Binder design against a Bacillota DNA-binding helix-turn-helix protein

The target is a DNA-binding helix-turn-helix protein from Bacillota, or possibly one domain of it.

Target sequence: MDCLERIRTLLEERGWSVYRLAQEAGVPQSTLANLFLRNNMPTVPTLERICQALGITMAEFFSQQPTLPPEEELTAQLLEEWAALSPAQKRLVLELVHQLGRP

Starting minibinder sequence: SGARAAAREIVEEAREFALRNVAPSVLAGWSARTIEAQFRDYGLAVERASDEELARLLEHMIENEALYLTPEGREEFLRRYRERLRRFREAN

The predicted pose of the binder on its target:
Amino acid sequence: MDCLERIRTLLEERGWSVYRLAQEAGVPQSTLANLFLRNNMPTVPTLERICQALGITMAEFFSQQPTLPPEEELTAQLLEEWAALSPAQKRLVLELVHQLGRP
Amino acid sequence: SGARAAAREIVEEAREFALRNVAPSVLAGWSARTIEAQFRDYGLAVERASDEELARLLEHMIENEALYLTPEGREEFLRRYRERLRRFREAN
């Protein structure tokens, strides 16, 4: 698990800035900023404060949540987003999918 | 109101400067979004702060937002906005 990526995701879900996280967690903003900018792992006490501010337990933080819906739901989401693309955007996506599908 | 209006102006000018000077990296996109979110919150904080708290808020903003910038941008940002803060403190 990438701890920093999970924290970034949780912030984005809540619409929080790093400034707001610092205020809520009682952690200096520069400490948090440097974690992200230098890709450093937080200490356990710092992570505990972050989790408390985000309203989750440490156990919930380390429980890997499904990042994708069931396959049927994911397919439906894909088709909905596909329908909204312009013809040029559709071609780009098809080229990408083709490249990813190559053995 | 004068102090608050001056603080608003400093925050907006600093925001524009920071966004033009984001350090290039694999995190540049995230850094730009984070700067935008942080400046939104600084703007809200300026509106909620007492006049006595404004200088401390501006200092906090200046010192923390420099972290996301190119070395050249950081140097100019700190020079410019520390001087603006000094003038702000003298006027208020």

However plausible they seem, all structures and binding effects here are computed predictions, not measurements.

Q: In the starting binder, our first baseline, E65 hydrogen-bonds to target Q29 and Y68 rests against target L37. How is predicted binding affected by E65R and Y68W?

A: Very negatively, and the variant has no reliable placement on the target. Reversing a charge beside target Q29 or enlarging the ring beside target L37 could each be responsible.

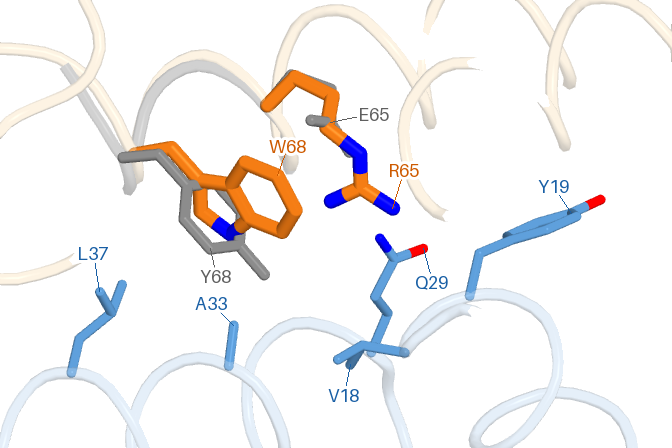
Y68W and E65R overlaid on the baseline pose near target Q29 and L37, with old side chains gray, new ones orange and target residues blue. In every panel, a dashed line is a polar contact in that particular model; the text follows the consensus of the predictions, so the two can differ.

Q: Binder A37 lies against target S17, while binder N64 touches target Q29 and hydrogen-bonds to the backbone of target S30. If you tried A37R and N64G, what would you expect for binding?

A: A predicted decline. The new arginine forms a salt bridge with target E12 and touches G15 and S17 there, and binder Q38 gains a hydrogen bond to the backbone of target Y19. Glycine only grazes target Q29, however, so losing the asparagine's contacts may outweigh the gains.

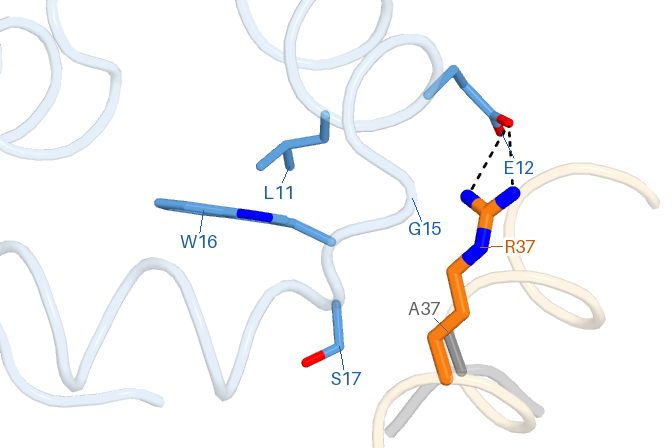
A37R with target E12, G15 and S17.

Q: Binder Q38 touches target S17 and Y19 and, like binder N64, contacts target Q29. True or false: with Q38P and N64A, predicted binding falls below the baseline.

A: True, by a wide margin, and no dependable complex emerges. Proline probably distorts the binder's second helix, and neither new side chain can hydrogen-bond.

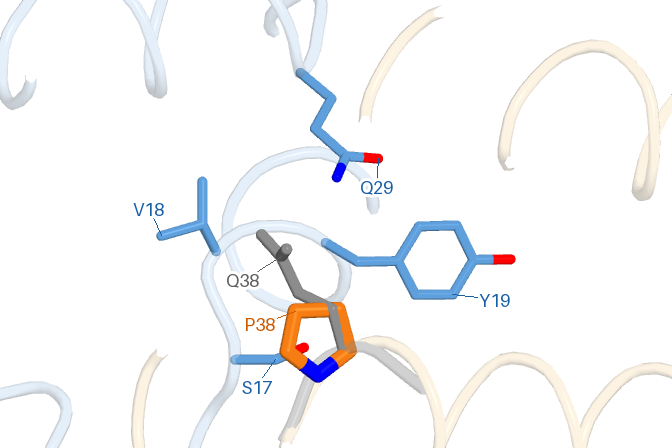
Q38P overlaid on the baseline pose, with target S17, V18, Y19 and Q29.

Q: On the binder's third helix, L67 meets target S30 and Y68 meets target L37. Is the L67H and Y68W variant a predicted improvement?

A: No, it's a big step backward, with an uncertain binding position. Both variants containing Y68W fare badly, suggesting that tryptophan fits poorly, though it is never tested alone.

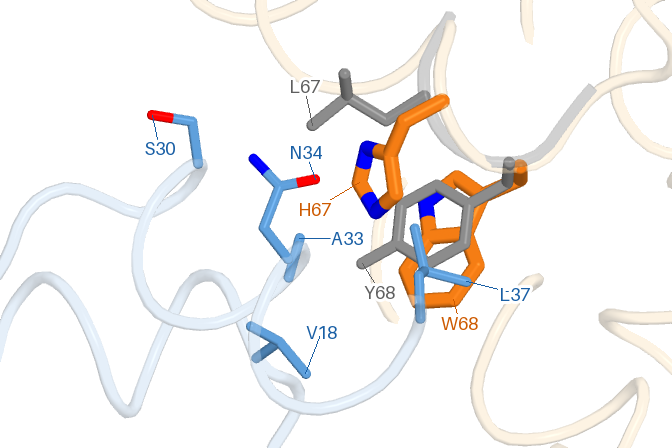
L67H and Y68W overlaid on the baseline pose, near target S30, A33 and L37.

Q: Binder R33 forms a salt bridge with target E12, and binder A45 just brushes target Y19. How is modelled binding affected by R33S and A45F?

A: It suffers greatly, and the binder's position is unresolved. Serine cannot supply the positive charge, and phenylalanine may crowd a spot where alanine fits.

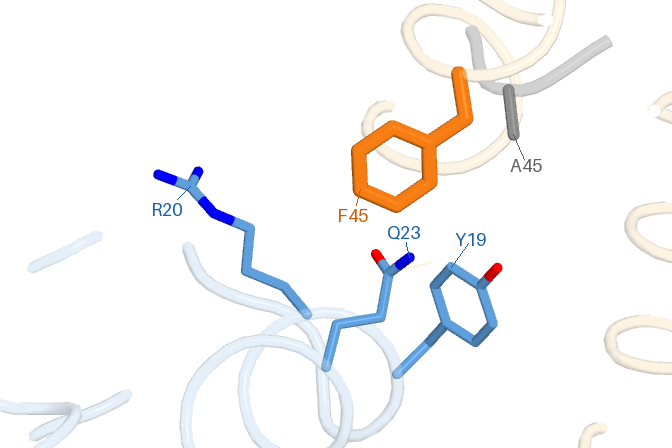
A45F with target Y19, R20 and Q23.

Q: Suppose you tried R33V and N64G, replacing the binder's partners for target E12 and for target Q29 and S30. What would you anticipate?

A: A steep decline in predicted binding, without a trustworthy pose. Both residues lose their polar groups, and valine and glycine are poorer helix formers. N64G costs less alongside A37R, so its partner change seems to matter.

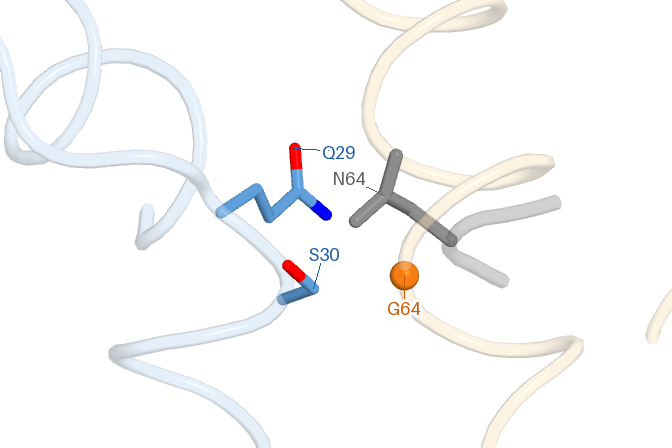
N64G with target Q29 and S30.

Q: Binder W30 nestles against target R8, V18 and F36, and binder L67 touches target S30. True or false: W30M and L67Q weaken predicted binding.

A: True, and severely; the variant finds no convincing fit. Methionine is hydrophobic but lacks tryptophan's broad, flat face, which may be needed to cover this patch. The more polar glutamine could also contribute.

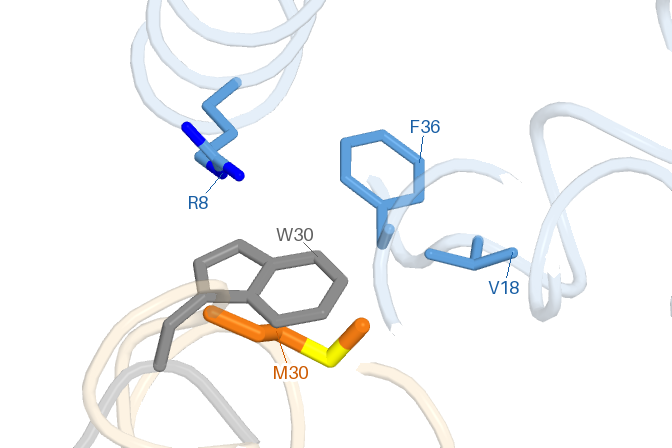
W30M with target R8, V18 and F36.

Q: Is a variant with W30D and R33N, replacing the ring on that same patch and the salt bridge to target E12, a predicted improvement?

A: No, it's far behind, and its placement is doubtful. Aspartate could in principle pair with target R8, but is probably a poor neighbor for the hydrophobic V18 and F36. Asparagine also removes the charge facing target E12.

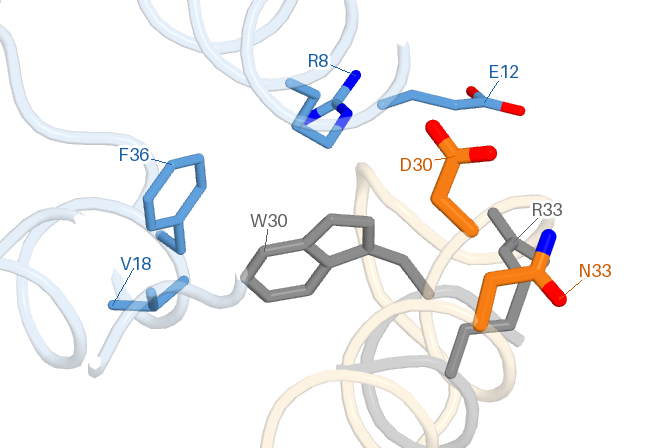
W30D and R33N with target R8, E12, V18 and F36.

Q: Binder L27 leans on target R8, and binder Y68 on target L37. How do L27A and Y68Q affect computed binding?

A: Very negatively, leaving no credible arrangement of the two chains. Both changes remove nonpolar surface, which likely helps hold the binder in place.

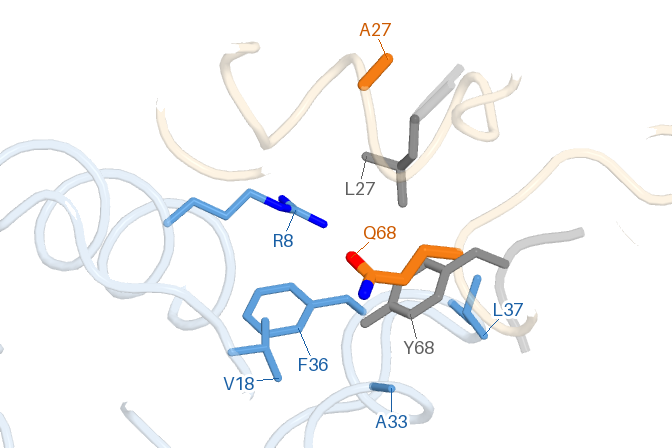
Y68Q and L27A with target R8, A33, F36 and L37.

Q: Binder A37 touches target S17, and binder Q38 touches target S17 and Y19 while hydrogen-bonding to Q29. What would you expect from A37L and Q38E?

A: An improvement in predicted binding, making this the new baseline. Leucine still touches target S17. Glutamate keeps the glutamine's contacts and adds hydrogen bonds to the backbone of target V18 and Y19. Those residues begin a helix, where exposed backbone NH groups typically welcome a negative charge. That is a plausible reason, although leucine may share the credit.

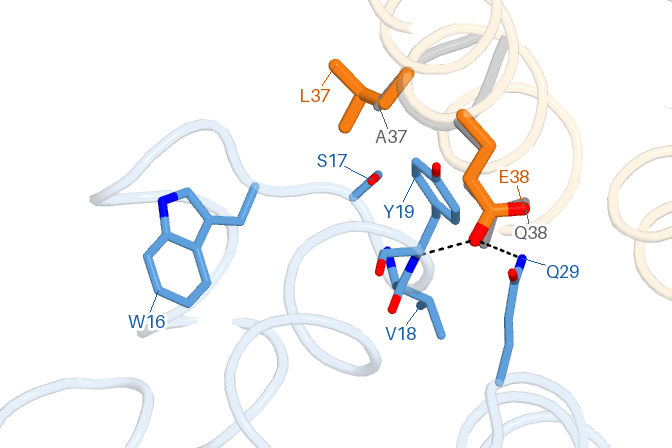
Q38E and A37L with target S17, V18, Y19 and Q29.

Q: Near binder E38 and its backbone bonds, binder D41 hydrogen-bonds to target S17 and touches target Y19. True or false: E38M and D41S lower predicted binding.

A: True, it drops sharply, and the pose becomes unreliable. Methionine cannot replace a carboxylate against the target backbone, and serine may be too short to stand in for aspartate.

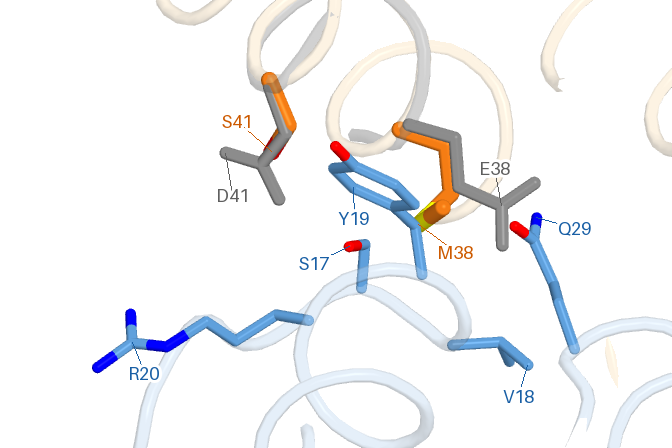
E38M and D41S overlaid on the baseline pose, with target S17, V18, Y19 and Q29.

Q: Binder E38 bonds to the backbone of target V18 and Y19, and binder R40 to that of target G15. Is the E38K and R40K variant a predicted improvement?

A: No, it's a major setback, with no well-defined complex. Lysine at 38 offers a positive hydrogen-bond donor where the target seems to want an acceptor. R40K keeps its charge but might lose the bond to target G15.

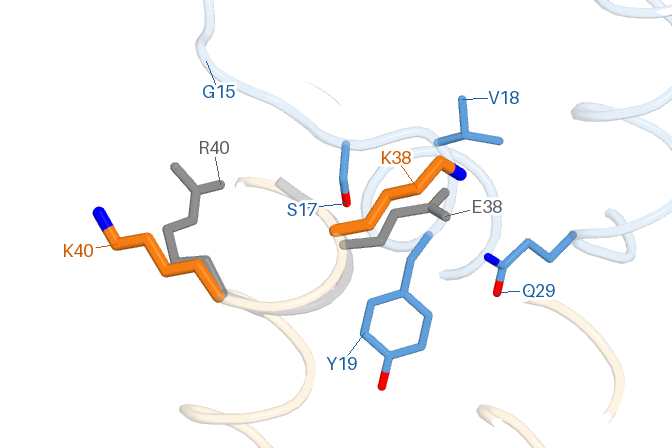
E38K and R40K overlaid on the baseline pose, with target G15, V18, Y19 and Q29.

Q: Binder G29 has no steady target contact, whereas binder E38 touches target S17 and Y19 and hydrogen-bonds to V18, Y19 and Q29. How is predicted binding affected by G29D and E38D?

A: Very positively, and this variant becomes the baseline. D38 keeps those hydrogen bonds but no longer rests against target S17 and Y19, and binder W30 loses touch with target V18. The shorter side chain may hold its carboxylate in place with less flexibility. Binder D29 makes no steady contact either, though replacing glycine could stabilize its helix, so the credit cannot be divided.

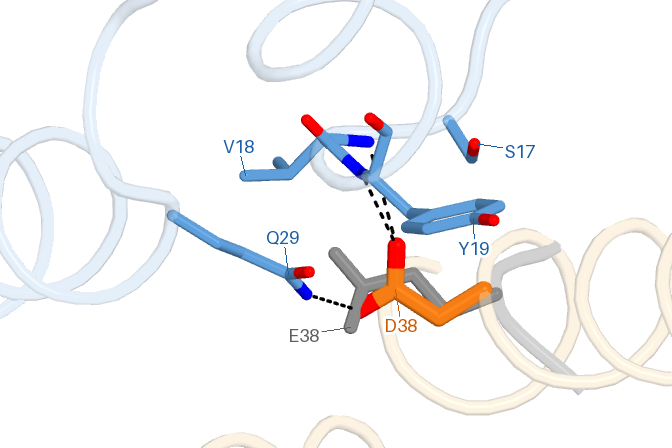
E38D with target S17, V18, Y19 and Q29.

Q: Binder D41 hydrogen-bonds to target S17 and lies against target Y19, which binder L57 only skims. If you tried D41N and L57M, what would you anticipate?

A: A large predicted decline, with the binder's placement in doubt. Asparagine has nearly aspartate's shape, so the charge may matter, perhaps because target R20 is nearby. L57M could also disturb the binder's own packing.

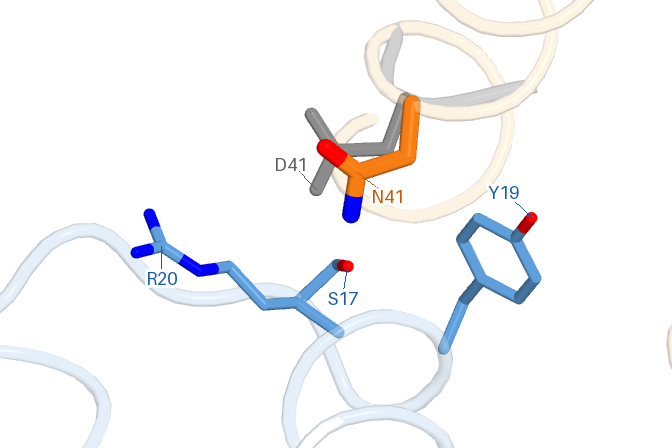
D41N overlaid on the baseline pose, with target S17, Y19 and R20.

Q: Binder D38 hydrogen-bonds to target V18, Y19 and Q29, and binder L67 touches target S30. True or false: D38E and L67F leave predicted binding below the baseline.

A: True, far below. Glutamate again rests against target S17 and Y19 and keeps the bonds to Y19 and Q29, but misses the V18 backbone. Phenylalanine still touches target S30, while binder W30 regains target V18 and binder Y68 loses a contact with target A33. Together with the gain from the variant carrying E38D, this suggests that aspartate's length suits the site, although L67F may add to the loss.

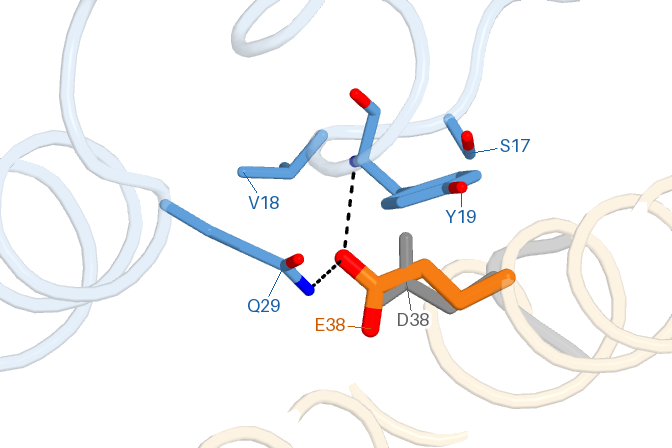
D38E with target S17, V18, Y19 and Q29.

Q: Binder S31 lightly brushes target L37, and the binder's own L37 touches target S17. Is the S31T and L37I variant a predicted improvement?

A: No, it's a step backward. Threonine makes no steady contact, and isoleucine still touches target S17. Binder L27 shifts from target L37 to R8, while binder W30 and D41 pick up contacts with target V18 and S17, respectively. These contacts don't explain the decline; both new side chains branch near the backbone, which may suit the helix less well.

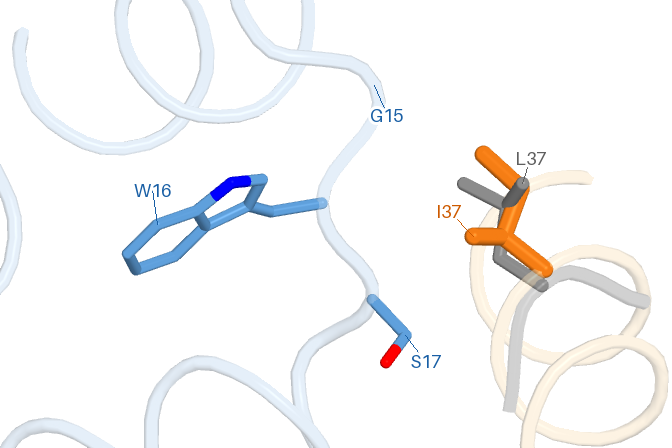
L37I with target G15, W16 and S17.

Q: Binder R40 hydrogen-bonds to the backbone of target G15, and binder Y68 covers target A33 and L37. How is modelled binding affected by R40L and Y68I?

A: Very negatively, and no reliable pose remains. Leucine's side chain cannot make the hydrogen bond, and isoleucine probably covers less of the nonpolar patch than a ring does.

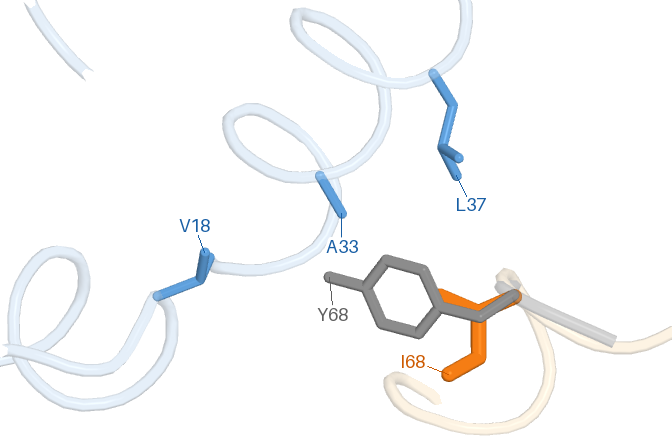
Y68I overlaid on the baseline pose, with target V18, A33 and L37.

Q: With binder R40 bonded to target G15 and binder L67 against target S30, what would you expect from R40E and L67Q?

A: A large drop in predicted binding. Glutamate makes no steady contact, and glutamine lies against target A33 and L37 instead of S30. A backbone carbonyl needs a donor, which glutamate lacks, and the polar glutamine may be poorly matched to its nonpolar neighbors.

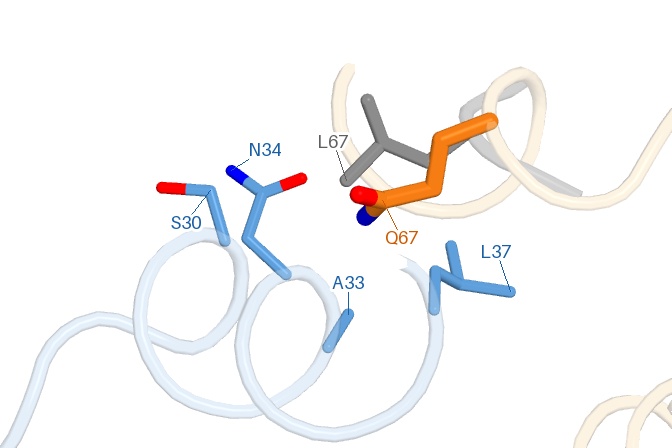
L67Q with target S30, A33, N34 and L37.

Q: Binder Y42 rests on target Y19 and hydrogen-bonds to target Q29, while binder Y68 covers target A33 and L37. True or false: Y42I and Y68F reduce predicted binding.

A: True, the variant is expected to bind less well. Isoleucine still touches target Y19 but loses the bond to Q29, phenylalanine keeps both of its neighbors, and binder D38 now also rests against target Y19. The missing hydrogen bond is the likelier cause, though Y68F is not cleared.

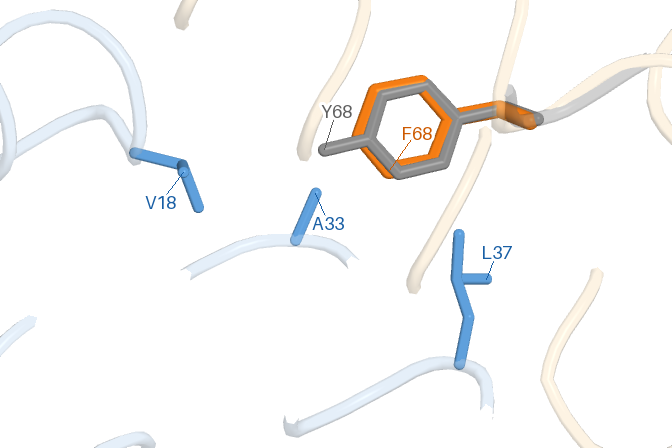
Y68F with target V18, A33 and L37.

The best design overall carries G29D, A37L and Q38D, the last reached by way of glutamate. It is predicted to bind far better than the starting binder, with a confidently modelled interface.

Final sequence: SGARAAAREIVEEAREFALRNVAPSVLADWSARTIELDFRDYGLAVERASDEELARLLEHMIENEALYLTPEGREEFLRRYRERLRRFREAN

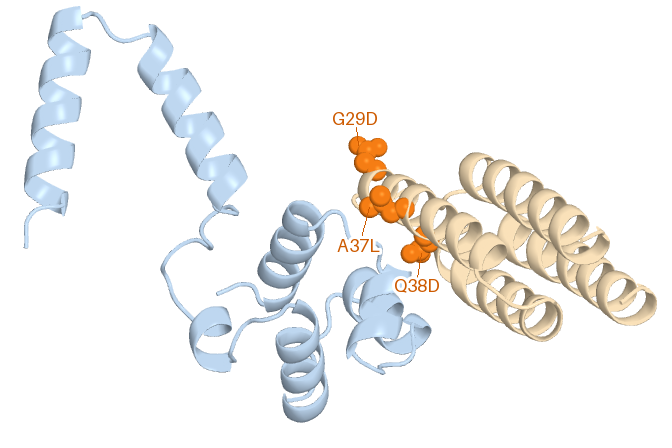
The final complex, with the target pale blue, the binder pale orange and side chains that differ from the start shown as orange spheres.

Q: What does this target want from a binder?

A: The predictions favor a short acidic side chain at binder position 38, accepting hydrogen bonds from the backbone of target V18 and Y19 and bonding to target Q29. Around it they favor binder leucine 37 and aspartate 41 at target S17, and arginine 40 at the backbone of target G15. Binder Y42, H60, N64 and E65 all engage target Q29, with Y42 and H60 also resting on target Y19 and N64 bonding to the backbone of target S30.

Nonpolar contacts complete the modelled interface: binder W30 against target R8 and F36, T34 against target V18, L27 against target L37, L67 against target S30, and the ring of Y68 over target A33 and L37.

The predictions disfavor proline, methionine or lysine at binder position 38, losing the charge at 41, and replacing R33, R40 or N64, although R33's salt bridge is not among the final contacts. They also disfavor shrinking L27 or W30, polar or aromatic replacements at 67, and tryptophan or nonaromatic residues at 68. Since every variant pairs two changes, each single-position preference remains an inference.